A glutamine on one of the target's helices sits where the nanobody's framework and CDR2 meet, and it makes hydrogen bonds with both. Beside it lies a patch of leucines, an isoleucine and a proline, bordered by acidic side chains. The target is an Lrp/AsnC family transcriptional regulator from Mycolicibacterium, possibly just one domain of it.

Target sequence: MPAPPTCIEAVRRTRWLLQYDLSVSDKLDELDRSILTHLQEDGRKPFREIGRALQVAEATVRTRVKRLQTAGLLNIVAYVDPMQMGSYTLTLLLVVIEPDHHADAVELLMQRPEVSYLASALSDRADLLVEFSASDDHQRWEFVNLVRQIPGVSRAEFLPIIRTHKFFYRLPTGQ

Starting nanobody (VHH): QVQLQESGGGLVQPGGSLRLSCAASGTGADLYLMGWYRQAPGKERELVASIMEGYPPAYAESVEGRFTISRDNVKNTLYLQMNSLKPEDTAMYYCRDFKHRSWGQGTQVTVSS

A model of the two together, with the target as the first chain:
Amino acid sequence: MPAPPTCIEAVRRTRWLLQYDLSVSDKLDELDRSILTHLQEDGRKPFREIGRALQVAEATVRTRVKRLQTAGLLNIVAYVDPMQMGSYTLTLLLVVIEPDHHADAVELLMQRPEVSYLASALSDRADLLVEFSASDDHQRWEFVNLVRQIPGVSRAEFLPIIRTHKFFYRLPTGQ
Amino acid sequence: QVQLQESGGGLVQPGGSLRLSCAASGTGADLYLMGWYRQAPGKERELVASIMEGYPPAYAESVEGRFTISRDNVKNTLYLQMNSLKPEDTAMYYCRDFKHRSWGQGTQVTVSS
């Protein structure tokens, strides 16, 4: 996907963009893709079971998985729905920010533990999408004001989330 | 415009402590939104701590609980207290003023094995 010149240039200075420009080959091979398919079904699937299904040694699967994790392409974590934990709400911010400040804002927001989702967007409406959790309206207000005070932010529109119906990525890996 | 000068680096044994200072001067220096970065040889620069006026500081996971960022607005000086230092903390440490987009020249921290 071609990138807009200014926003993408600012975003390319961030650490997460360097992960997309992997030291791993520019292309995943067929074995990598098959391993990823298995792990997207069950992140705890034993490597021996994957190796048996793909007719490769367990050690080969382990080596490929380690490489993919080190490169940042594969992440195996538990997801816990904060709204079902009780006491928490989610809010989505649509942030407009000057290109020269974009990378700094991403780095600062990446450190905030209340931020659950942070993305750079190609939109006339927003340059950053920031989802955060808060335990009450005061905490929500404080975080929105924090974002609005980040240098270069000209607008931060907030969208309180009433209910999350689906959250996870399942990407085709062999296509 | 805003000029930043780091000091306080040095050689320390694992488990030791150091306190870094960053003196800010020049037109408009106010320490409003500041950070400490570090860069080890062959690695990318990493934001390890940040502080915005009116809000609690934030830390990278690798240093949380061990490092403390603070400021003295009278002296216009930013600090990084580094405790329980590990060999992997060895790096050049830089101060950044996000509002004025200024960098300091850096101070070396070496934690010898």

Every structure and every effect on binding described here is computed, and none is measured. Residues are numbered sequentially along each chain, without an antibody numbering scheme.

The glutamine is the target's Gln111, and in the starting design the binder's Leu47, Ser50 and Ala58 gather around it. CDR1 and CDR2 reach over the hydrophobic patch, while CDR3 pairs its arginines with target aspartates. Each mutant is made from the running best and compared with it, beginning with this design.

The first mutant is Arg101→Trp, in CDR3, and the short verdict on its predicted binding is "far worse." The binder's arginine lies against the target's Asp100 and His101, forming a salt bridge with the aspartate. With tryptophan, no reliable binding arrangement emerges, so there are no new contacts to inspect. A broad, rigid ring may be hard to fit where a flexible chain lay.

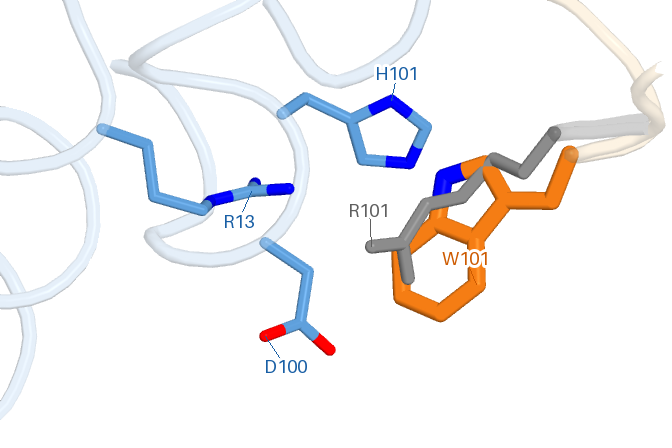
Arg101→Trp overlaid on the earlier pose near Arg13, Asp100 and His101, with the old side chain in gray, the new one in orange and target residues in blue. The close-ups each come from a single predicted structure, whose polar contacts are dashed; the description keeps to bonds found in a majority of the models.

As a variant of the running best, Leu33→Asn in CDR1 is predicted to be a much weaker binder. The leucine rests on the target's Leu108 and Pro151, and the mutant cannot be placed on the target with confidence. Asparagine is close to leucine in size, but its amide needs hydrogen-bond partners, which these nonpolar side chains are unlikely to supply.

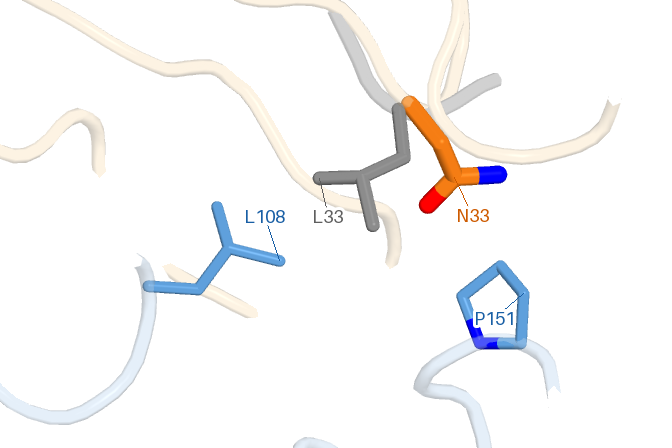
Leu33→Asn overlaid on the earlier pose, beside the target's Leu108 and Pro151.

If Met52→Arg is made in CDR2, binding is expected to be far poorer. The methionine nestles among the target's Leu146, Gln149 and Ile150, whereas arginine yields no convincing complex. Both side chains are long and flexible, but arginine ends in a charge that is probably costly to bury here.

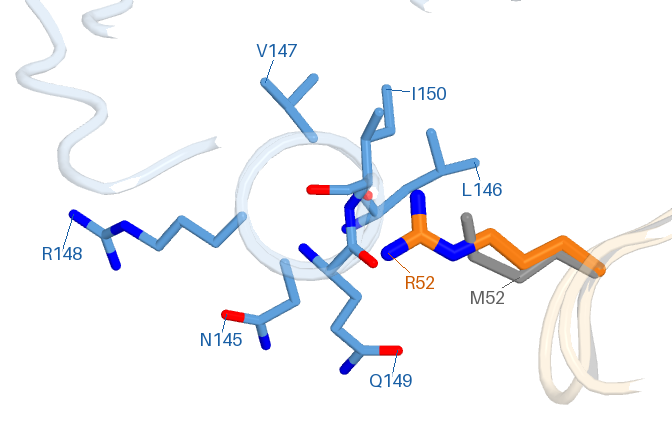
Met52→Arg overlaid on the earlier pose, along the target's stretch from Asn145 to Ile150.

Summed up in a word, the prediction for Tyr55→Phe in CDR2 is "better." The tyrosine lies against the target's Glu142 and Leu146 and hydrogen-bonds to the backbone of Leu146. Phenylalanine gives up that bond and the Glu142 contact, stays on Leu146 and picks up Asn145. A hydroxyl must shed water to enter an interface, and this one may not have repaid the cost. The mutant becomes the running best.

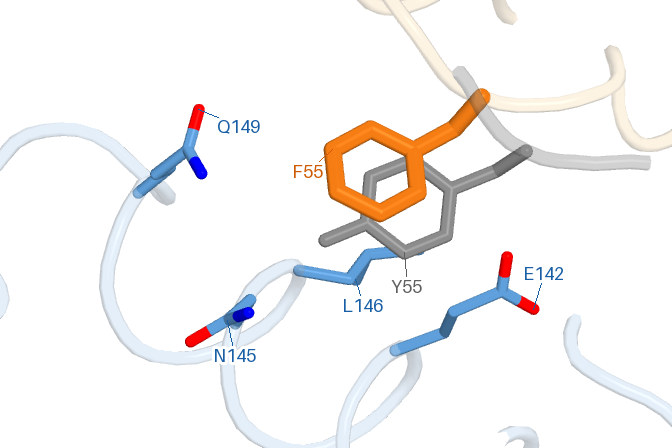
Tyr55→Phe among the target's Glu142, Asn145, Leu146 and Gln149.

Ser50→Arg, also in CDR2, is modelled as a much weaker binder than the new running best. The serine, which hydrogen-bonded to the target's Gln111 at the start, now only grazes that residue and Leu108. With arginine, no dependable pose is found. A light contact does not guarantee spare room, and a long, charged side chain may crowd the interface.

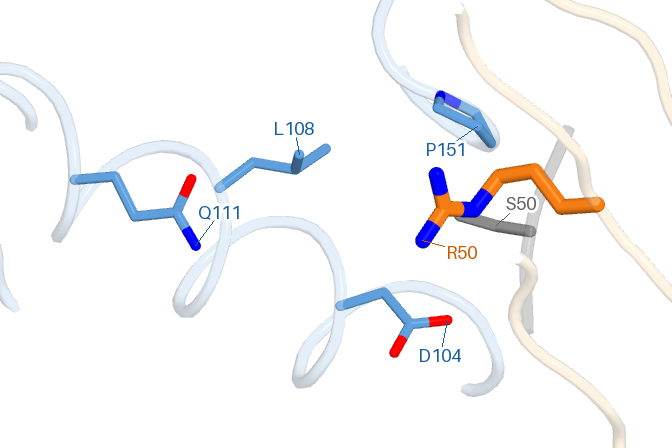
Ser50→Arg with the target's Asp104, Leu108, Gln111 and Pro151.

With Ser50→Met, predicted binding is again far poorer. Methionine might seem a natural partner for the target's Leu108, which the serine just brushes, yet the complex is too uncertain to interpret. Since this side chain is neutral, charge cannot be the whole problem at this position.

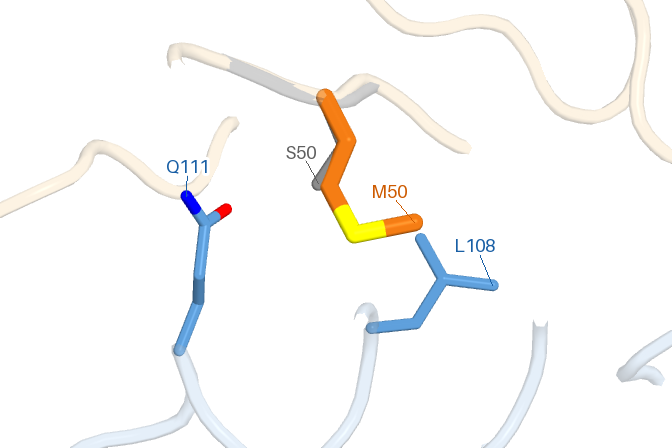
Ser50→Met overlaid on the earlier pose, next to the target's Leu108 and Gln111.

For Phe98→Asp in CDR3, the computed verdict is "much worse." The binder's ring sits against the target's Asp104 and Leu108, and no credible pose survives its replacement. The mutation removes a broad nonpolar surface and would bring a negative charge close to Asp104. Either effect could account for the result.

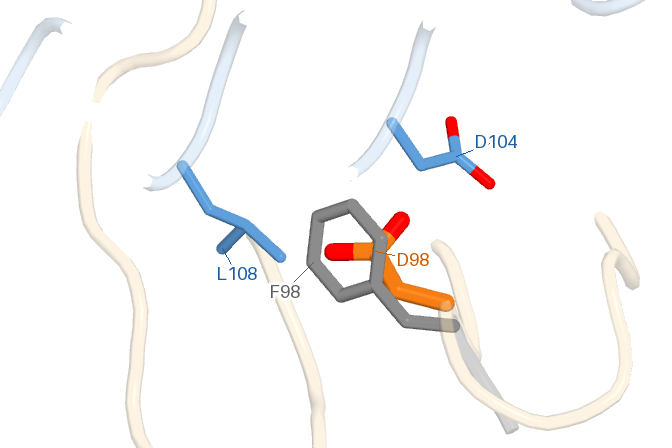
Phe98→Asp overlaid on the earlier pose, facing the target's Asp104 and Leu108.

Relative to the running best, Leu33→Trp is predicted to bind far more weakly. Leucine's contacts with the target's Leu108 and Pro151 give way to an unresolved interface. Tryptophan is amply hydrophobic, so the likely difficulty is its bulk. Together with the asparagine result, this suggests that both size and polarity matter here.

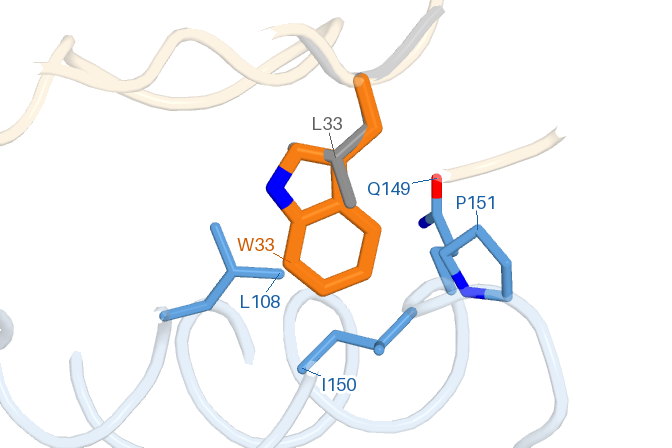
Leu33→Trp overlaid on the earlier pose, among the target's Leu108, Gln149, Ile150 and Pro151.

If Ser50→Gly is made, the expectation is much poorer binding. The mutant has no trustworthy pose, although it gives up only faint contacts with the target's Leu108 and Gln111. Those contacts do not explain so large a drop. Since shrinking the side chain fares as badly as enlarging it, serine may help hold the local shape of CDR2, which glycine could loosen.

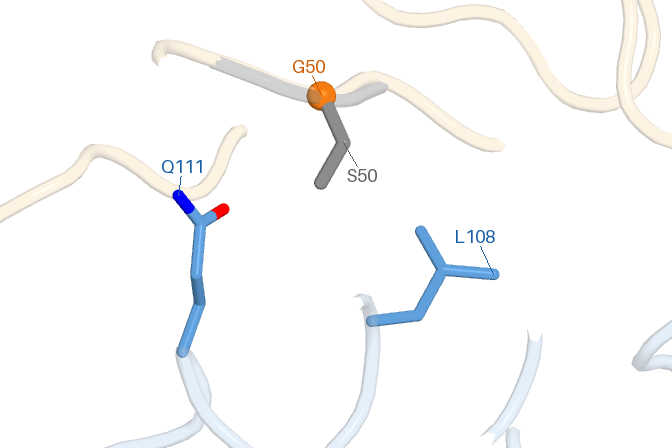
Ser50→Gly overlaid on the earlier pose, near the target's Leu108 and Gln111.

In a word, Tyr59→Phe in CDR2 is predicted to be neutral. Either ring only skims the target's Gln111, so the hydroxyl seems to contribute little to the interface. The running best keeps its tyrosine.

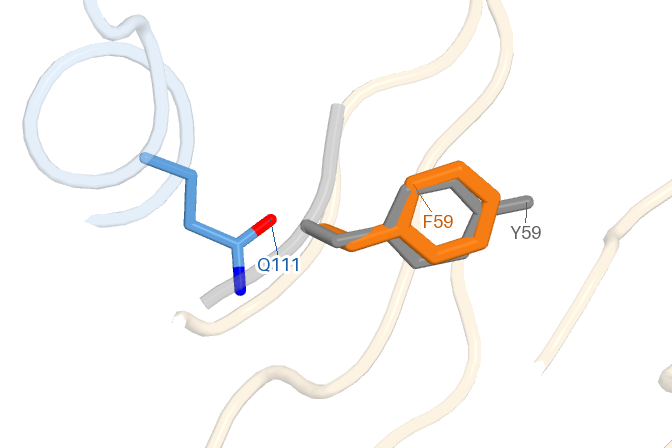
Tyr59→Phe alongside the target's Gln111.

Leu33→Asn comes up again, now in the design carrying Phe55, and is once more a far weaker binder in the prediction. The leucine's contacts with the target's Leu108 and Pro151 are replaced by no well-defined arrangement. The repeat supports the inference that a polar amide suits this surface poorly.

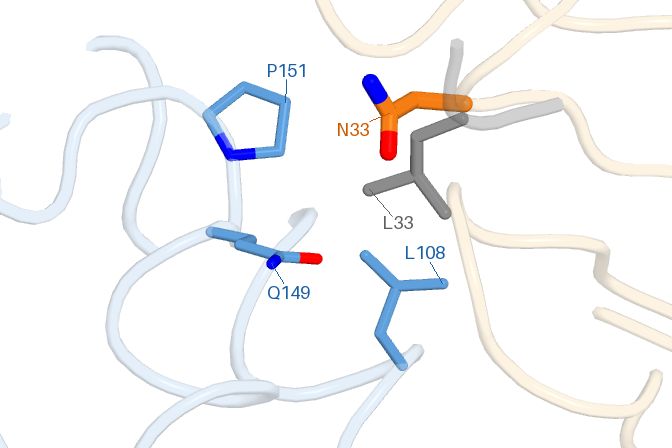
Leu33→Asn with the target's Leu108, Gln149 and Pro151.

Making Arg101→Leu is expected to leave binding poorer. The arginine has a salt bridge to the target's Asp100, a hydrogen bond to its backbone and a contact with His101. Leucine keeps His101, leaves Asp100 and reaches Pro151 as the nanobody shifts.

The shift gives the binder's Leu47 a backbone hydrogen bond with the target's Glu107, and brings Met52 onto Arg112 and Phe55 onto Glu142. In exchange, the binder's Leu33, Met52 and Phe98 lose the target's Pro151, Ile150 and Asp104, respectively. The trade appears unfavorable, though no single lost contact can be blamed.

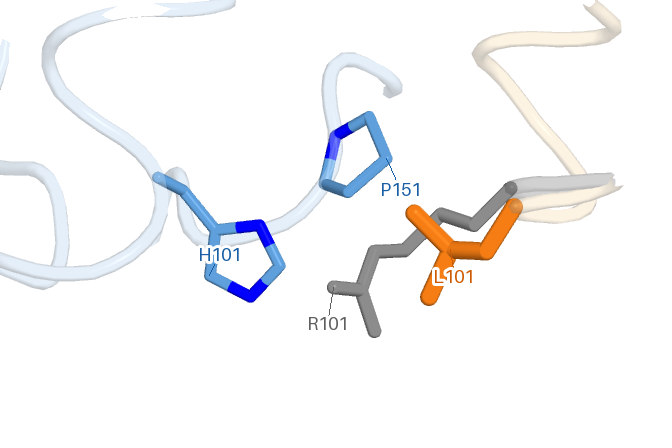
Arg101→Leu by the target's His101 and Pro151, with the earlier binder overlaid on the new pose.

The one-word forecast for Phe55→His is "neutral." Histidine stays on the target's Leu146, lets go of Asn145 and forms a hydrogen bond with Gln149. The new bond may offset the smaller, more polar ring. With no clear gain, Phe55 stays.

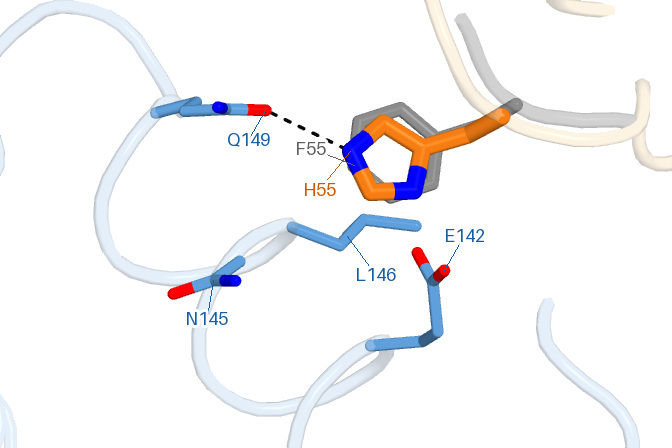
Phe55→His among the target's Glu142, Asn145, Leu146 and Gln149.

As a variant of the running best, Met52→Leu is computed to be a much weaker binder. Methionine spans the target's Leu146, Gln149 and Ile150, while leucine reaches only Leu146. The swap looks conservative, but leucine is shorter and branched. With the arginine result, it suggests that this spot needs a side chain that is both slender and nonpolar.

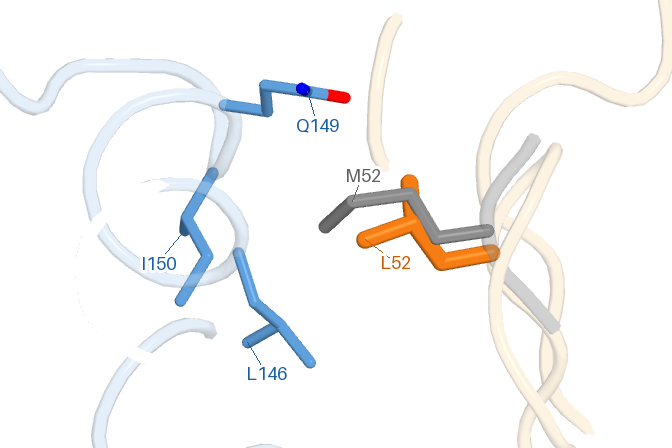
Met52→Leu facing the target's Leu146, Gln149 and Ile150.

If Tyr32→His is made in CDR1, predicted binding is comparable. The tyrosine hydrogen-bonds to the target's Gln149, which the shorter histidine scarcely reaches. That bond is probably worth little, as is common where water can take a partner's place. The mutation is not carried forward.

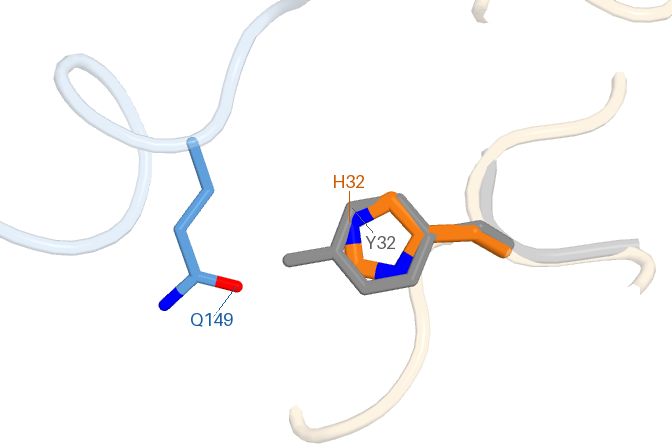
Tyr32→His next to the target's Gln149.

For Arg101→Glu, the prediction comes down to one word, "better." The binder gives up this position's salt bridge and hydrogen bond with the target's Asp100, along with the His101 contact. The glutamate rests against Pro151 instead, and the nanobody shifts. The binder's Leu47 gains a backbone hydrogen bond with the target's Glu107, and Met52 gains Arg112 and Phe143. Meanwhile, the binder's Tyr32 loses its bond to Gln149, and Leu33 lifts away from Leu108 and Pro151.

Glutamate forms no salt bridge of its own, so the benefit may come from the way the whole nanobody settles. Simply removing arginine is not enough, as tryptophan and leucine show. Repulsion from the target's Asp100 might encourage the new fit, but the contacts do not establish this. The mutant becomes the running best, carrying Phe55 and Glu101.

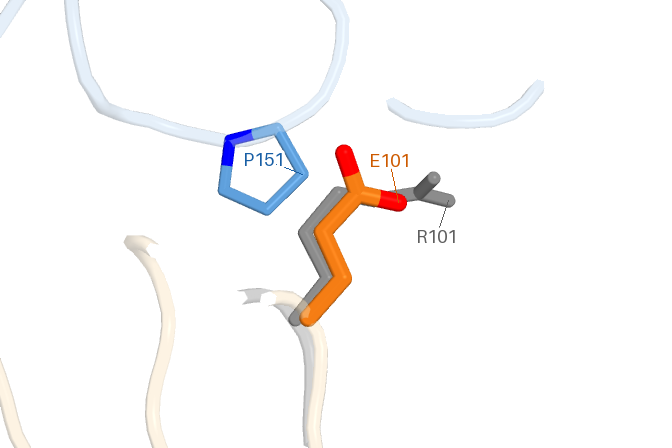
Arg101→Glu by the target's Pro151, with the earlier binder overlaid on the new pose.

Leu33→Ile is predicted to be about as effective a binder as this running best. In the shifted pose, leucine only brushes the target's Leu108, Leu146 and Ile150, whereas isoleucine settles against Leu146 and Gln149. Elsewhere, the binder's Met52 trades Phe143 for Leu108, and Lys99 gains a hydrogen bond to Gln149. Keeping leucine's size and nonpolar character may explain the tolerance, although asparagine and tryptophan were tried only before the shift. Leu33 is retained.

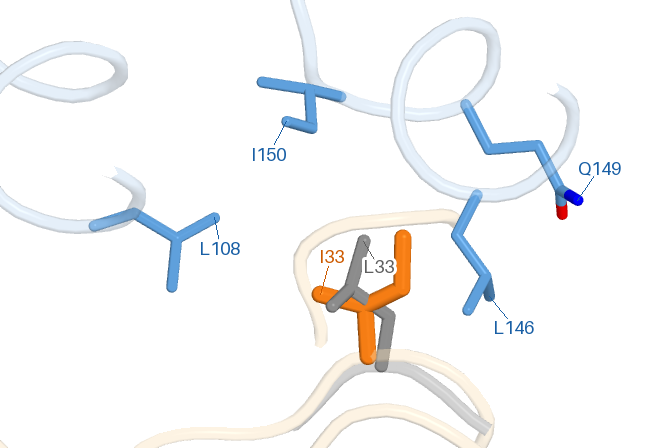
Leu33→Ile among the target's Leu108, Leu146, Gln149 and Ile150.

With Tyr32→Asn, binding is expected to be much the same. Tyrosine and asparagine alike make only glancing contact with the target's Leu146, and the binder's neighboring Leu33 gains a contact with Gln149. As with histidine, this suggests that little depends on the side chain at position 32. The running best is unchanged.

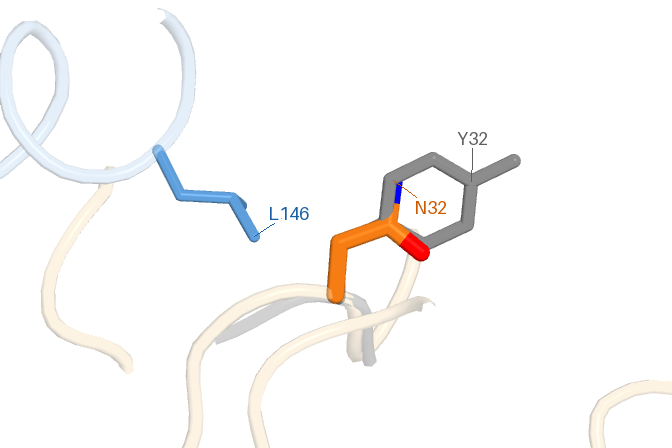
Tyr32→Asn near the target's Leu146.

The best design overall carries Tyr55→Phe and Arg101→Glu. It is predicted to bind better than the starting nanobody, and its modelled interface is moderately confident.

Final sequence: QVQLQESGGGLVQPGGSLRLSCAASGTGADLYLMGWYRQAPGKERELVASIMEGFPPAYAESVEGRFTISRDNVKNTLYLQMNSLKPEDTAMYYCRDFKHESWGQGTQVTVSS

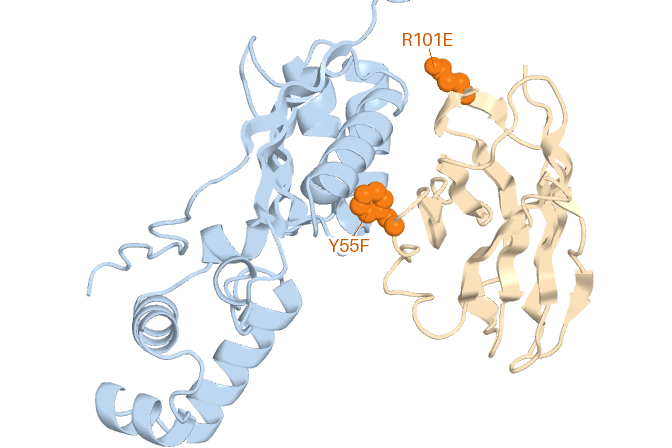
The whole final complex, with the target in pale blue, the binder in pale orange and the side chains of Phe55 and Glu101 as orange spheres.

Against this target, the predictions favor well-fitted nonpolar side chains over the hydrophobic patch. The binder's position 52 does best with long, unbranched methionine, which ends up against the target's Arg112, Phe143 and Leu146. Position 55 suits a ring without tyrosine's hydroxyl, either histidine or the retained phenylalanine, which lies against Glu114, Gln139, Glu142, Phe143 and Leu146. Phe98 covers the target's Leu108 and Pro151. At binder position 101, glutamate beside Pro151 is preferred to arginine, leucine or tryptophan.

Other parts of the modelled interface were never varied, so their preferences are untested. The binder's Leu47 sits on the target's Glu107, Leu108 and Gln111, with backbone hydrogen bonds to Glu107 and Gln111. Pro56 makes a backbone hydrogen bond with the target's Arg112, and Ala58 rests on Gln111 and Arg112. The binder's Arg96 keeps a salt bridge with Asp104, and Lys99 leans on Gln149.

The predictions also favor keeping serine at binder position 50 and a medium-sized aliphatic residue at 33, while positions 32 and 59 tolerate the changes tried. They argue against putting a charge at 52 or 98, shortening and branching the side chain at 52, placing an amide at 33, or adding tryptophan's bulk at 33 or 101.